# A nanobody interface on a Brevibacillus DUF4177 protein

The starting design was a nanobody set against a largely helical surface of a DUF4177 domain-containing protein from Brevibacillus. All structures and binding outcomes here were computed, and none was measured experimentally.

Target sequence: MEKAIVFYKTRGKDQDEINQRQQTINEFISKKGWQLSKVVHDLEEFNGELLSGDYQYSVLYNTTDIRDFMERTHVYIINIRQGMKIYSAFLNMDITPAHLRKKFGVKLSTNNEDQRKN

Starting nanobody: QVQLVESGGGLVQAGGSLRLSCAASGFISSDGAMRWYRQAPGKEREWVAAILLDSGSTYYADSVKGRFTISRDNAKNTVYLQMNSLKPEDTAVYYCNVLDWGTGTPNKNYWGQGTQVTVSA

Here is the predicted structure of the unmutated complex.
Amino acid sequence: MEKAIVFYKTRGKDQDEINQRQQTINEFISKKGWQLSKVVHDLEEFNGELLSGDYQYSVLYNTTDIRDFMERTHVYIINIRQGMKIYSAFLNMDITPAHLRKKFGVKLSTNNEDQRKN
Amino acid sequence: QVQLVESGGGLVQAGGSLRLSCAASGFISSDGAMRWYRQAPGKEREWVAAILLDSGSTYYADSVKGRFTISRDNAKNTVYLQMNSLKPEDTAVYYCNVLDWGTGTPNKNYWGQGTQVTVSA
């Protein structure tokens, strides 16, 4: 079962907002058939978990959970380098920037026997 | 081609400290990460800590945060794991890993041989 890690900020949000975000994310992940492996609310913790190699997908509530352009770009690059995809549950779509995937993307080589059309 | 040699493992009493070293030979681009993993008998290998080679940014698994510190010697291709306040649950073989995101190649993933850490009650 493929594992997803979740990130959204809770600072400055009331409990109804937090509950709505979590419900939206739970519904999105359930529809995909992924395992919700971890929910993280701190950006530095999230970046560390991305480097673990334990997950196939990142799920944000929305891109606005990381408002700073440089911080958001850093998250995208780590995900891409780890061979992961990033989704927005609110937008219900893969939000991995194509130009960053092209520049930083992992050429998949599961072993030396696999062909190089990755 | 990168070769990794871990050292510094051993037997230590709970509450004690150990410092692991991982010496890398060969070329590692600044576009990558050095990571520590561990594997206890009968368990899956788990991530412990990482350091990014270009920025020096460090990251830790929840189970070791505040107790373990990953660091790098800029003059040498050597990464350290300072392990403080050790618990019997930290008993495992510790592996050094290099993830090289180098330009124009598949991501290179290099592993060391491992070093045993045993923490007695």
């Amino acid at each position: 079962m493929e594992k997803a890690i979740v990130f959204y900020k809770t600072r400055g949000k009331d409990q109804d907002e937090i509950n709505q975000r979590q419900q939206t994310i739970n519904e999105f992940i359930s529809k995909k058939g992924w395992q919700l492996s971890k929910v993280v609310h701190d950006l530095e913790e999230f970046n560390g978990e991305l480097l673990s190699g334990d997950y196939q997908y990142s799920v944000l509530y929305n891109t606005t959970d990381i408002r700073d352009f440089m911080e958001r770009t850093h998250v995208y690059i780590i995900n891409i380098r780890q061979g992961m995809k990033i989704y927005s549950a609110f937008l219900n779509m893969d939000i991995t920037p194509a130009h960053l995937r092209k520049k930083f993307g992992v050429k998949l080589s599961t072993n030396n026997e696999d062909q190089r059309k990755n | 081609q990168v070769q990794l040699v871990e050292s510094g493992g051993g037997l230590v009493q709970a509450g004690g400290s150990l410092r692991l070293s991982c010496a890398a030979s060969g070329f590692i681009s600044s576009d990558g990460a050095m990571r520590w993993y561990r594997q206890a008998p009968g368990k899956e290998r788990e991530w412990v800590a990482a350091i990014l080679l270009d920025s020096g940014s460090t990251y830790y698994a929840d189970s070791v945060k505040g107790r373990f510190t990953i660091s790098r010697d800029n003059a040498k291709n050597t990464v350290y794991l300072q392990m403080n306040s050790l618990k019997p649950e930290d008993t495992a073989v510790y592996y050094c890993n290099v993830l090289d995101w180098g330009t124009g190649t598949p991501n290179k993933n290099y592993w060391g041989q491992g070093t045993q850490v045993t923490v007695s009650a």

Numbering is sequential along each chain rather than by an antibody scheme.

The binder's W47, A50, L52 and Y59 lay against the helix carrying target N47, G48, L51 and S52, while its R35 and Y37 hydrogen-bonded to the backbone of target L51 and S52, respectively. Target R81 formed a salt bridge with D31 of CDR1 and a backbone hydrogen bond with N107 of CDR3. Also in CDR3, W101 rested on target L51 and R81, and P106 on target S109. Framework D62 paired with target K38 but sat near the like-charged target E45.

Every substitution below is in the binder, and each candidate was compared with the working design, the best up to that point.

## Candidate 1: T58->K + L99->I + T105->A

Neither T58 in CDR2 nor T105 in CDR3 had a steady contact, and L99 only grazed target Q82. The candidate was a far better predicted binder and became the working design. K58 brushed target E44, I99 still grazed Q82, and A105 made no lasting contact. Lysine suits an acidic neighbour, but such light contacts do not explain so large a gain.

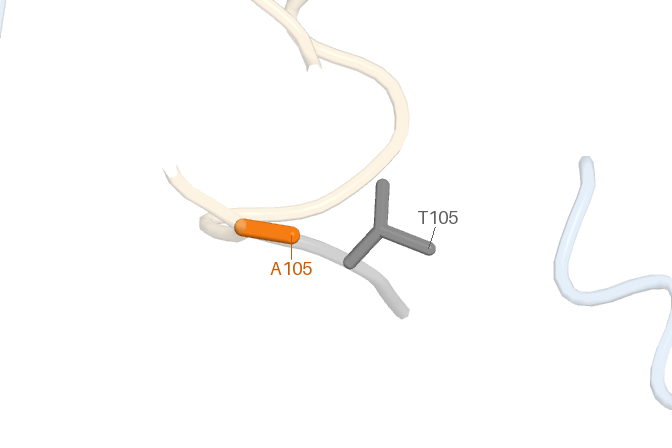
T105->A, with the old binder laid onto the new pose and no target residue near enough to draw; close-ups show old side chains gray, new ones orange and target residues blue. Dashes in these pictures mark polar contacts in a single prediction; the description keeps to bonds found in a majority of the models.

## Candidate 2: D31->K + R35->I

In CDR1, D31 held the salt bridge to target R81, and R35 bonded to the target L51 backbone. This pair gave a far poorer predicted binder, with no reliable placement on the target. Lysine would face a like charge, and isolecuine cannot donate a side-chain hydrogen bond, so either could have been responsible.

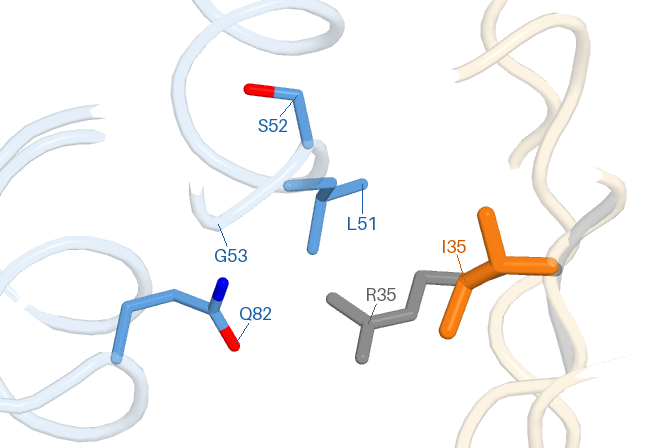
R35->I laid onto the earlier pose, near target L51, S52, G53 and Q82.

## Candidate 3: F27->Y + L52->F + T103->R

Of these, only L52 engaged the target steadily, at L51. The result was a far poorer predicted binder whose pose was uncertain. Phenylalanine may have been too bulky beside target L51, though the other substitutions cannot be excluded.

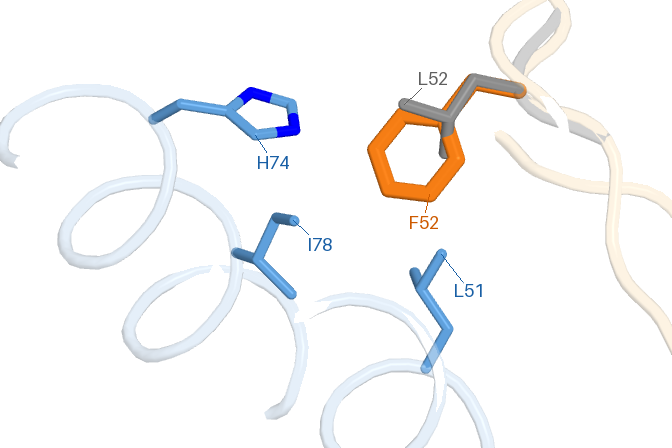
L52->F laid onto the earlier pose, beside target L51, H74 and I78.

## Candidate 4: D31->N + L52->I + T103->V

D31 paired with target R81, L52 leaned on target L51, and T103 had no settled partner. A better predicted binder emerged, and all three substitutions were kept. N31 hydrogen-bonded to R81, which gained a salt bridge from the binder's D54. I52 preserved the L51 contact, and V103 lightly touched target K103 and G105. The arginine thus still had an acidic partner, which probably made the charge at binder position 31 dispensable.

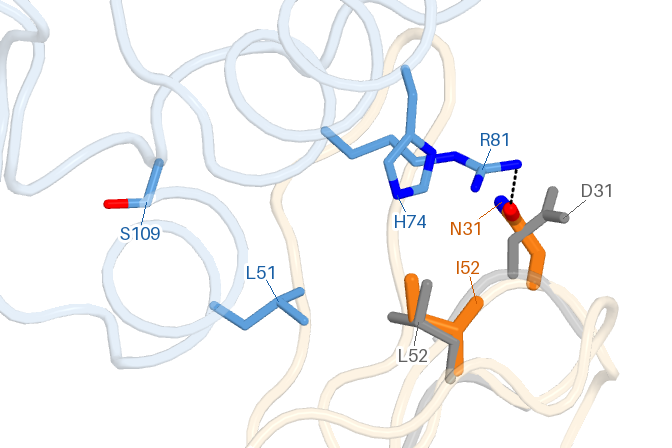
L52->I and D31->N with target L51, H74, R81 and S109.

## Candidate 5: K58->Y + P106->W + N107->Q

K58 skimmed target E44, P106 by now had no steady contact, and N107 bonded to the target R81 backbone. The candidate proved a far poorer predicted binder. Y58 lost the touch on E44, yet Q107 kept the bond, W106 spread over target N112, E113, Q115 and R116, and the binder's D62 settled against target E45. Bringing those acids together may have hurt, but the contacts give no clear explanation.

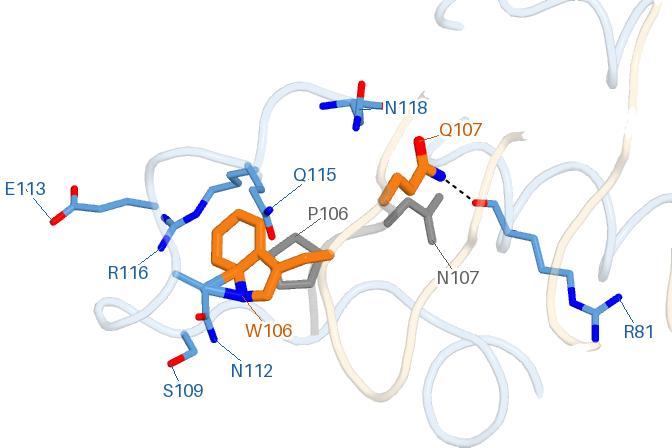
P106->W and N107->Q with target R81, S109, N112, E113, Q115, R116 and N118.

## Candidate 6: Y59->F + G104->M

Y59 covered target E44, N47, G48 and L51 and hydrogen-bonded to target H74, while G104 made a backbone-to-backbone bond with target G105. Replacing both made a far poorer predicted binder. F59 kept N47, G48 and L51 but lost E44 and H74, consistent with its missing hydroxyl. M104 merely grazed target K107 and S109, and the binder's N107 let go of target R81. Lost hydrogen bonds in both loops plausibly added up.

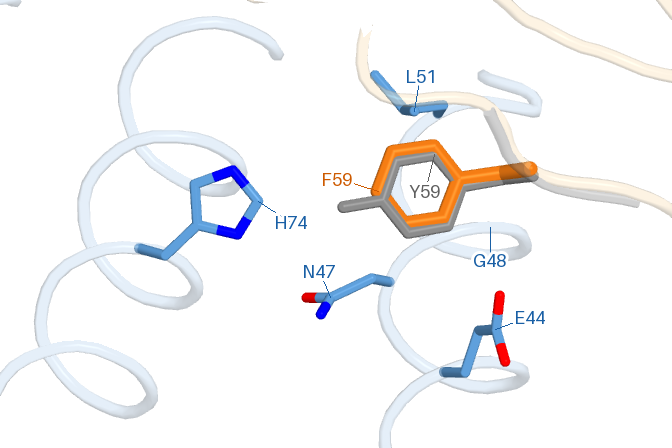
Y59->F against target E44, N47, G48, L51 and H74.

## Candidate 7: G32->A + G102->K

G32 in CDR1 had no stable contact, and G102 in CDR3 brushed target F104 and G105. This was a better predicted binder, and it became the working design. A32 stayed clear of the target and K102 only skimmed target F104 and V106, but the binder's V103 now sat against F104. Replacing flexible glycines may have steadied the loops and favored that hydrophobic contact.

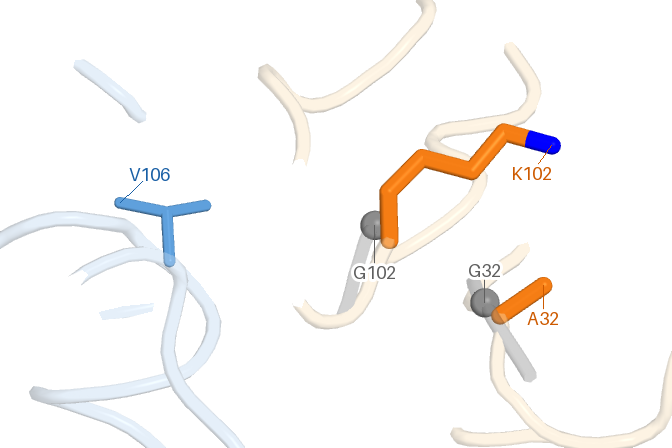
G102->K and G32->A with target V106.

## Candidate 8: D54->E + W101->E + V103->N

D54 paired with target R81, and V103 rested on target F104. W101 lay across target L51 and R81 and hydrogen-bonded to target Q82. The model returned a far poorer predicted binder that it could not place with confidence. Trading an indole and a valine for polar groups probably removed much of CDR3's hydrophobic packing.

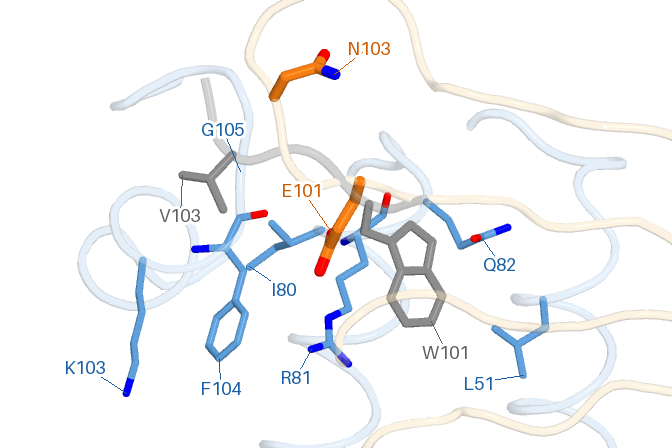
W101->E and V103->N laid onto the earlier pose, with target L51, R81, Q82 and F104 among the neighbours.

## Candidate 9: K58->N + G104->Y

K58 lightly touched target E44, and G104 bonded to the target G105 backbone. As a predicted binder the candidate was about equal to the working design, which was retained. N58 had no steady contact, and Y104 lay against target K107 in place of the backbone bond. Ring packing on lysine may have offset that loss, and neither original residue seemed indispensable.

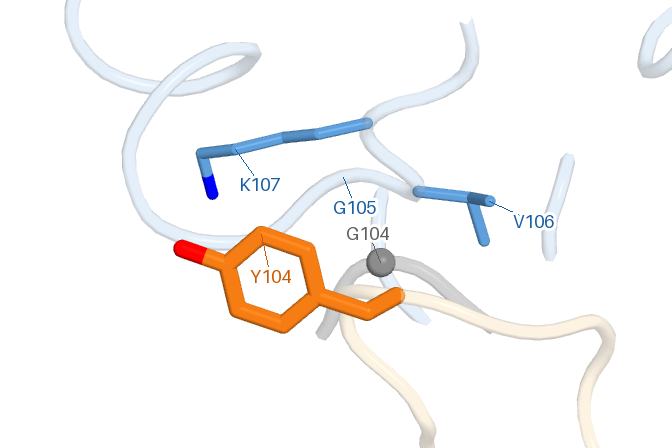
G104->Y beside target G105, V106 and K107.

## Candidate 10: D54->F + V103->L + G104->D

The original residues engaged target R81, F104 and G105, respectively. Their replacement yielded a far poorer predicted binder. F54 found no steady partner, and L103 and D104 only brushed target K107. Giving up the salt bridge, the hydrophobic contact and the backbone bond together probably explained the drop.

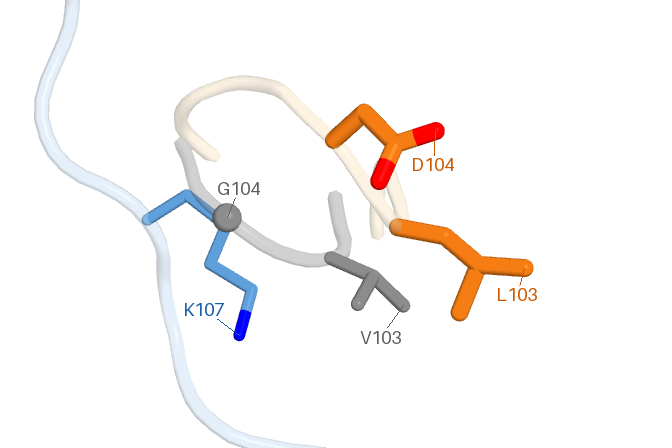
V103->L and G104->D near target K107, with the old binder laid onto the new pose.

## Candidate 11: Y59->H + W101->F + P106->Q

Y59 and W101 flanked target L51 and bonded to target H74 and Q82, respectively, while P106 was free. The candidate came out a far poorer predicted binder, lacking a dependable pose. Aromatic character was apparently not enough: histidine is shorter than tyrosine, and phenylalanine lacks tryptophan's hydrogen-bond donor.

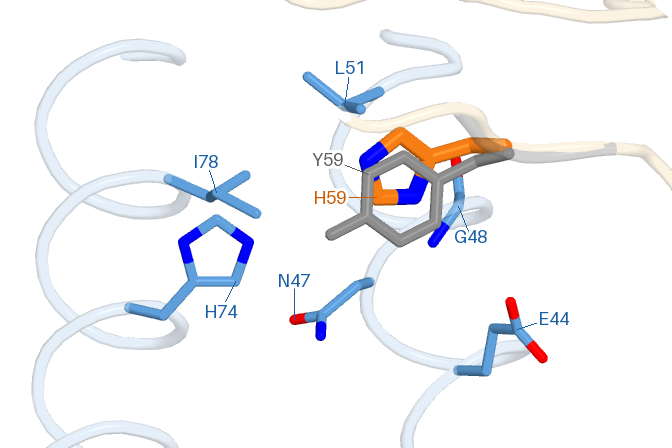
Y59->H laid onto the earlier pose, facing target E44, N47, G48, L51, H74 and I78.

## Candidate 12: R35->F + I52->V + W101->D

All three touched target L51, R35 through the backbone, with I52 also reaching target I78 and W101 target R81 and Q82. Here the outcome was a far poorer predicted binder with no well-defined pose. The substitutions probably stripped both hydrogen bonding and hydrophobic cover from around that leucine.

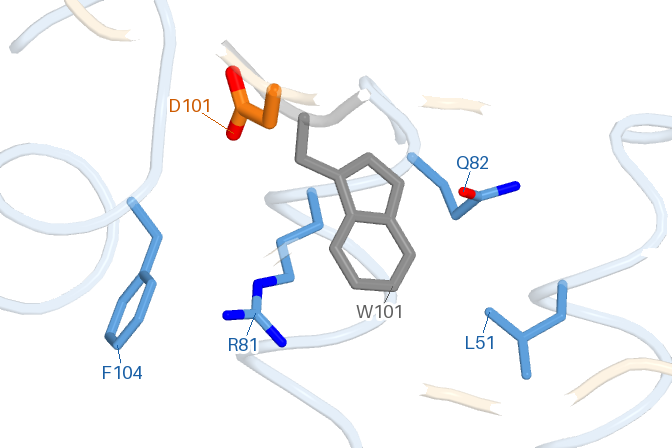
W101->D laid onto the earlier pose, among target L51, R81, Q82 and F104.

## Candidate 13: R35->L + A105->S

R35 bonded to the target L51 backbone, and A105 grazed target V106. Together the substitutions made a far poorer predicted binder. L35 lay against L51 without the bond, and S105 skimmed target V106 and K107. Binder Y37 lost its bond to target S52 and binder A50 its contact with L51, although framework K65 gained a salt bridge to target D42. The arginine may have held this part of the interface in register.

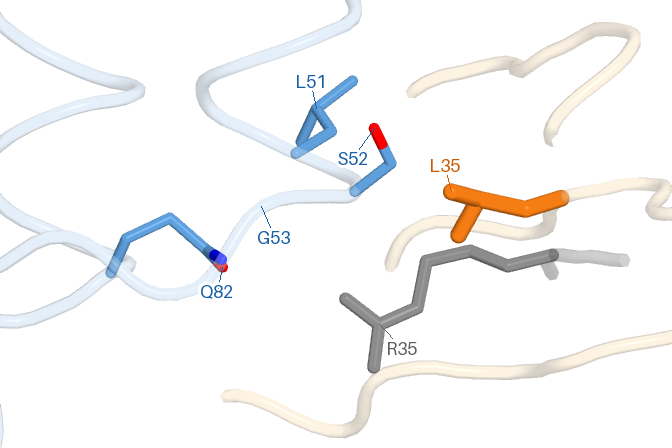
R35->L beside target L51, S52, G53 and Q82.

## Candidate 14: Y59->Q + K102->F + G104->Y

Y59 lay along the target's E44 to L51 stretch, K102 brushed target F104 and V106, and G104 bonded to target G105. The combination was a far poorer predicted binder, and its placement was unresolved. Since G104->Y had been tolerated in candidate 9, the loss of the Y59 ring or the new F102 was the likelier cause.

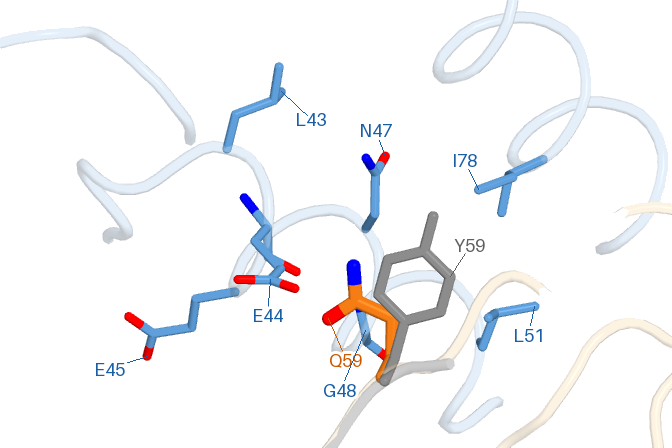
Y59->Q laid onto the earlier pose, with target E44, N47, G48 and L51 among the neighbours.

## Candidate 15: Y59->I + V103->N

Y59 joined helix packing to a bond with target H74, and V103 met target F104. A far poorer predicted binder resulted, without a trustworthy pose. Isoleucine offers neither a flat ring nor a hydroxyl, and asparagine is a weak partner for phenylalanine, so both sites may have suffered.

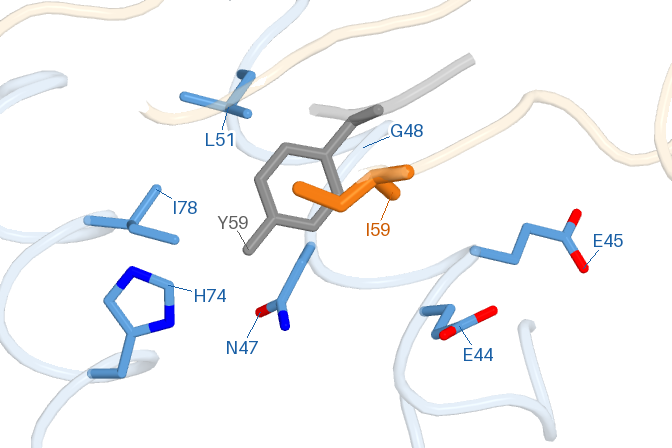
Y59->I with target E44, E45, N47, G48, L51, H74 and I78.

## Candidate 16: D54->E + K58->R + V103->T

D54 paired with target R81, K58 grazed target E44, and V103 lay on target F104. These conservative substitutions gave a poorer predicted binder, though the drop was moderate. R58 still grazed E44, but E54 only brushed R81, and T103 left F104 for a light touch on target K103. Side-chain length apparently mattered for the salt bridge, and a hydroxyl may have suited the phenyl ring less than a methyl.

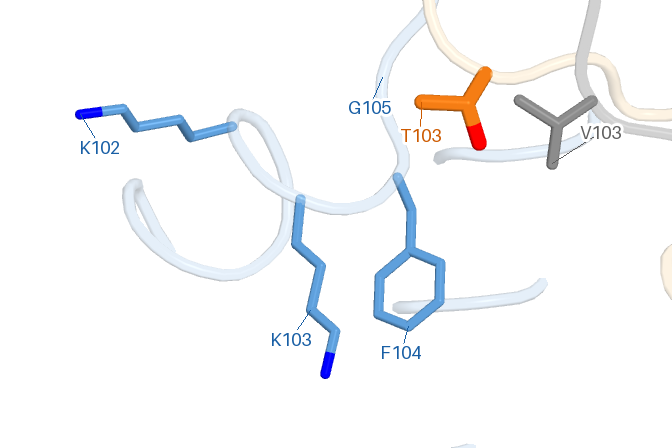
V103->T near target K102, K103, F104 and G105.

## Candidate 17: Y59->T + W101->Y + V103->H

Y59 and W101 enclosed target L51, and V103 contacted target F104. The variant was a far poorer predicted binder for which no convincing pose emerged. Threonine is probably too short to reach target H74, and tyrosine may not reproduce the indole's fit, but the effects could not be separated.

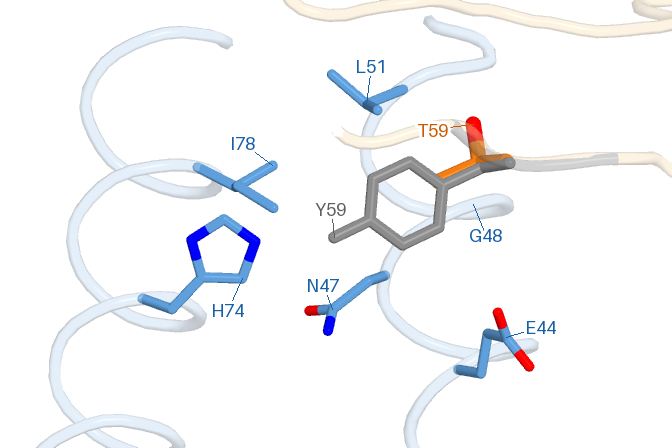
Y59->T laid onto the earlier pose, facing target E44, N47, G48, L51, H74 and I78.

## Candidate 18: Y59->F + G104->P + N107->D

These residues hydrogen-bonded to target H74, the G105 backbone and the R81 backbone, respectively. What came back was a far poorer predicted binder with an uncertain pose. Phenylalanine lacks the hydroxyl, proline the backbone NH and aspartate the side-chain amide, so each bond may have been compromised.

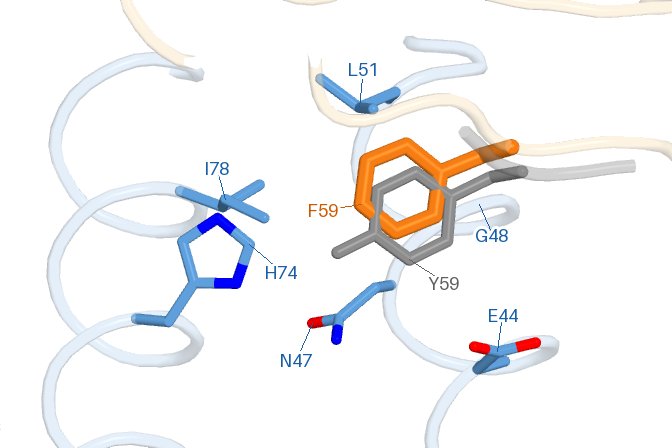
Y59->F with target E44, N47, G48, L51, H74 and I78.

## Candidate 19: A50->V + Y59->H + N107->K

A50 and Y59 both sat against target L51, and N107 bonded to the target R81 backbone. This set produced a far poorer predicted binder that could not be reliably positioned. Valine may have crowded the leucine, histidine would cover less of the helix, and lysine would bring positive charge near the arginine.

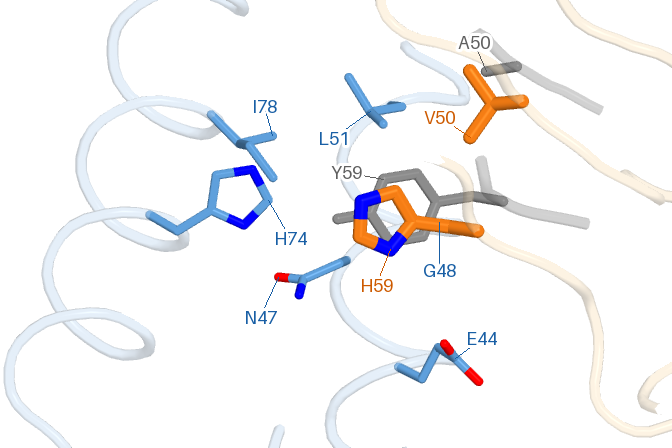
Y59->H and A50->V with target E44, N47, G48, L51, H74 and I78.

## The final design

Candidate 7 was the best overall, a far better predicted binder than the start, with a confidently modelled interface. It carried D31->N + G32->A + L52->I + T58->K + L99->I + G102->K + T103->V + T105->A.

Final nanobody: QVQLVESGGGLVQAGGSLRLSCAASGFISSNAAMRWYRQAPGKEREWVAAIILDSGSKYYADSVKGRFTISRDNAKNTVYLQMNSLKPEDTAVYYCNVIDWKVGAPNKNYWGQGTQVTVSA

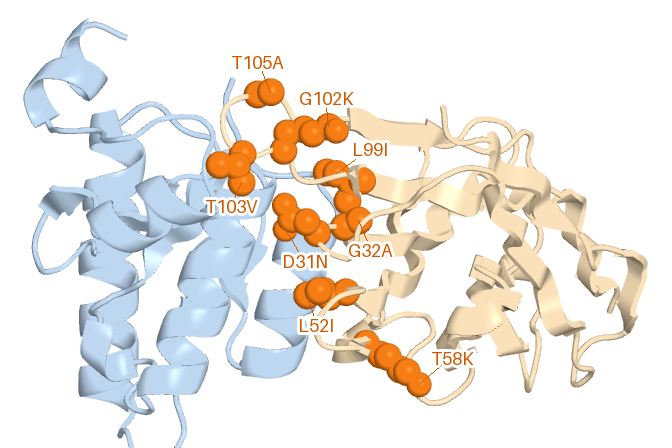
The whole final complex, with the target pale blue, the binder pale orange and side chains that differ from the start as orange spheres.

## What this target wants

The predictions favor a snug hydrophobic surround for target L51 and its helix, supplied by binder W47, A50, I52, Y59 and W101. Y59 and W101 pair broad rings with hydrogen bonds to target H74 and Q82, and every candidate replacing either was a far poorer predicted binder. The same held for R35, which joins Y37 in bonding to the target backbone. No substitution was tested alone, so these preferences remain inferences.

Around target R81, the predictions favor a short acid at binder 54 and asparagines at 31 and 107. Target F104 appears to prefer a compact hydrophobe, valine, at binder 103. Glycine at binder 104 bonds to the target G105 backbone, though tyrosine was tolerated in one pairing. Framework K65 adds a salt bridge to target E44, while D62 remains close to the like-charged target E45.

The modelled results argue against smaller replacements for Y59 or W101, hydrophobes in place of R35, polar residues at binder 103 and new positive charge near target R81. Gains came with modest substitutions around the rim that left the central contacts in place.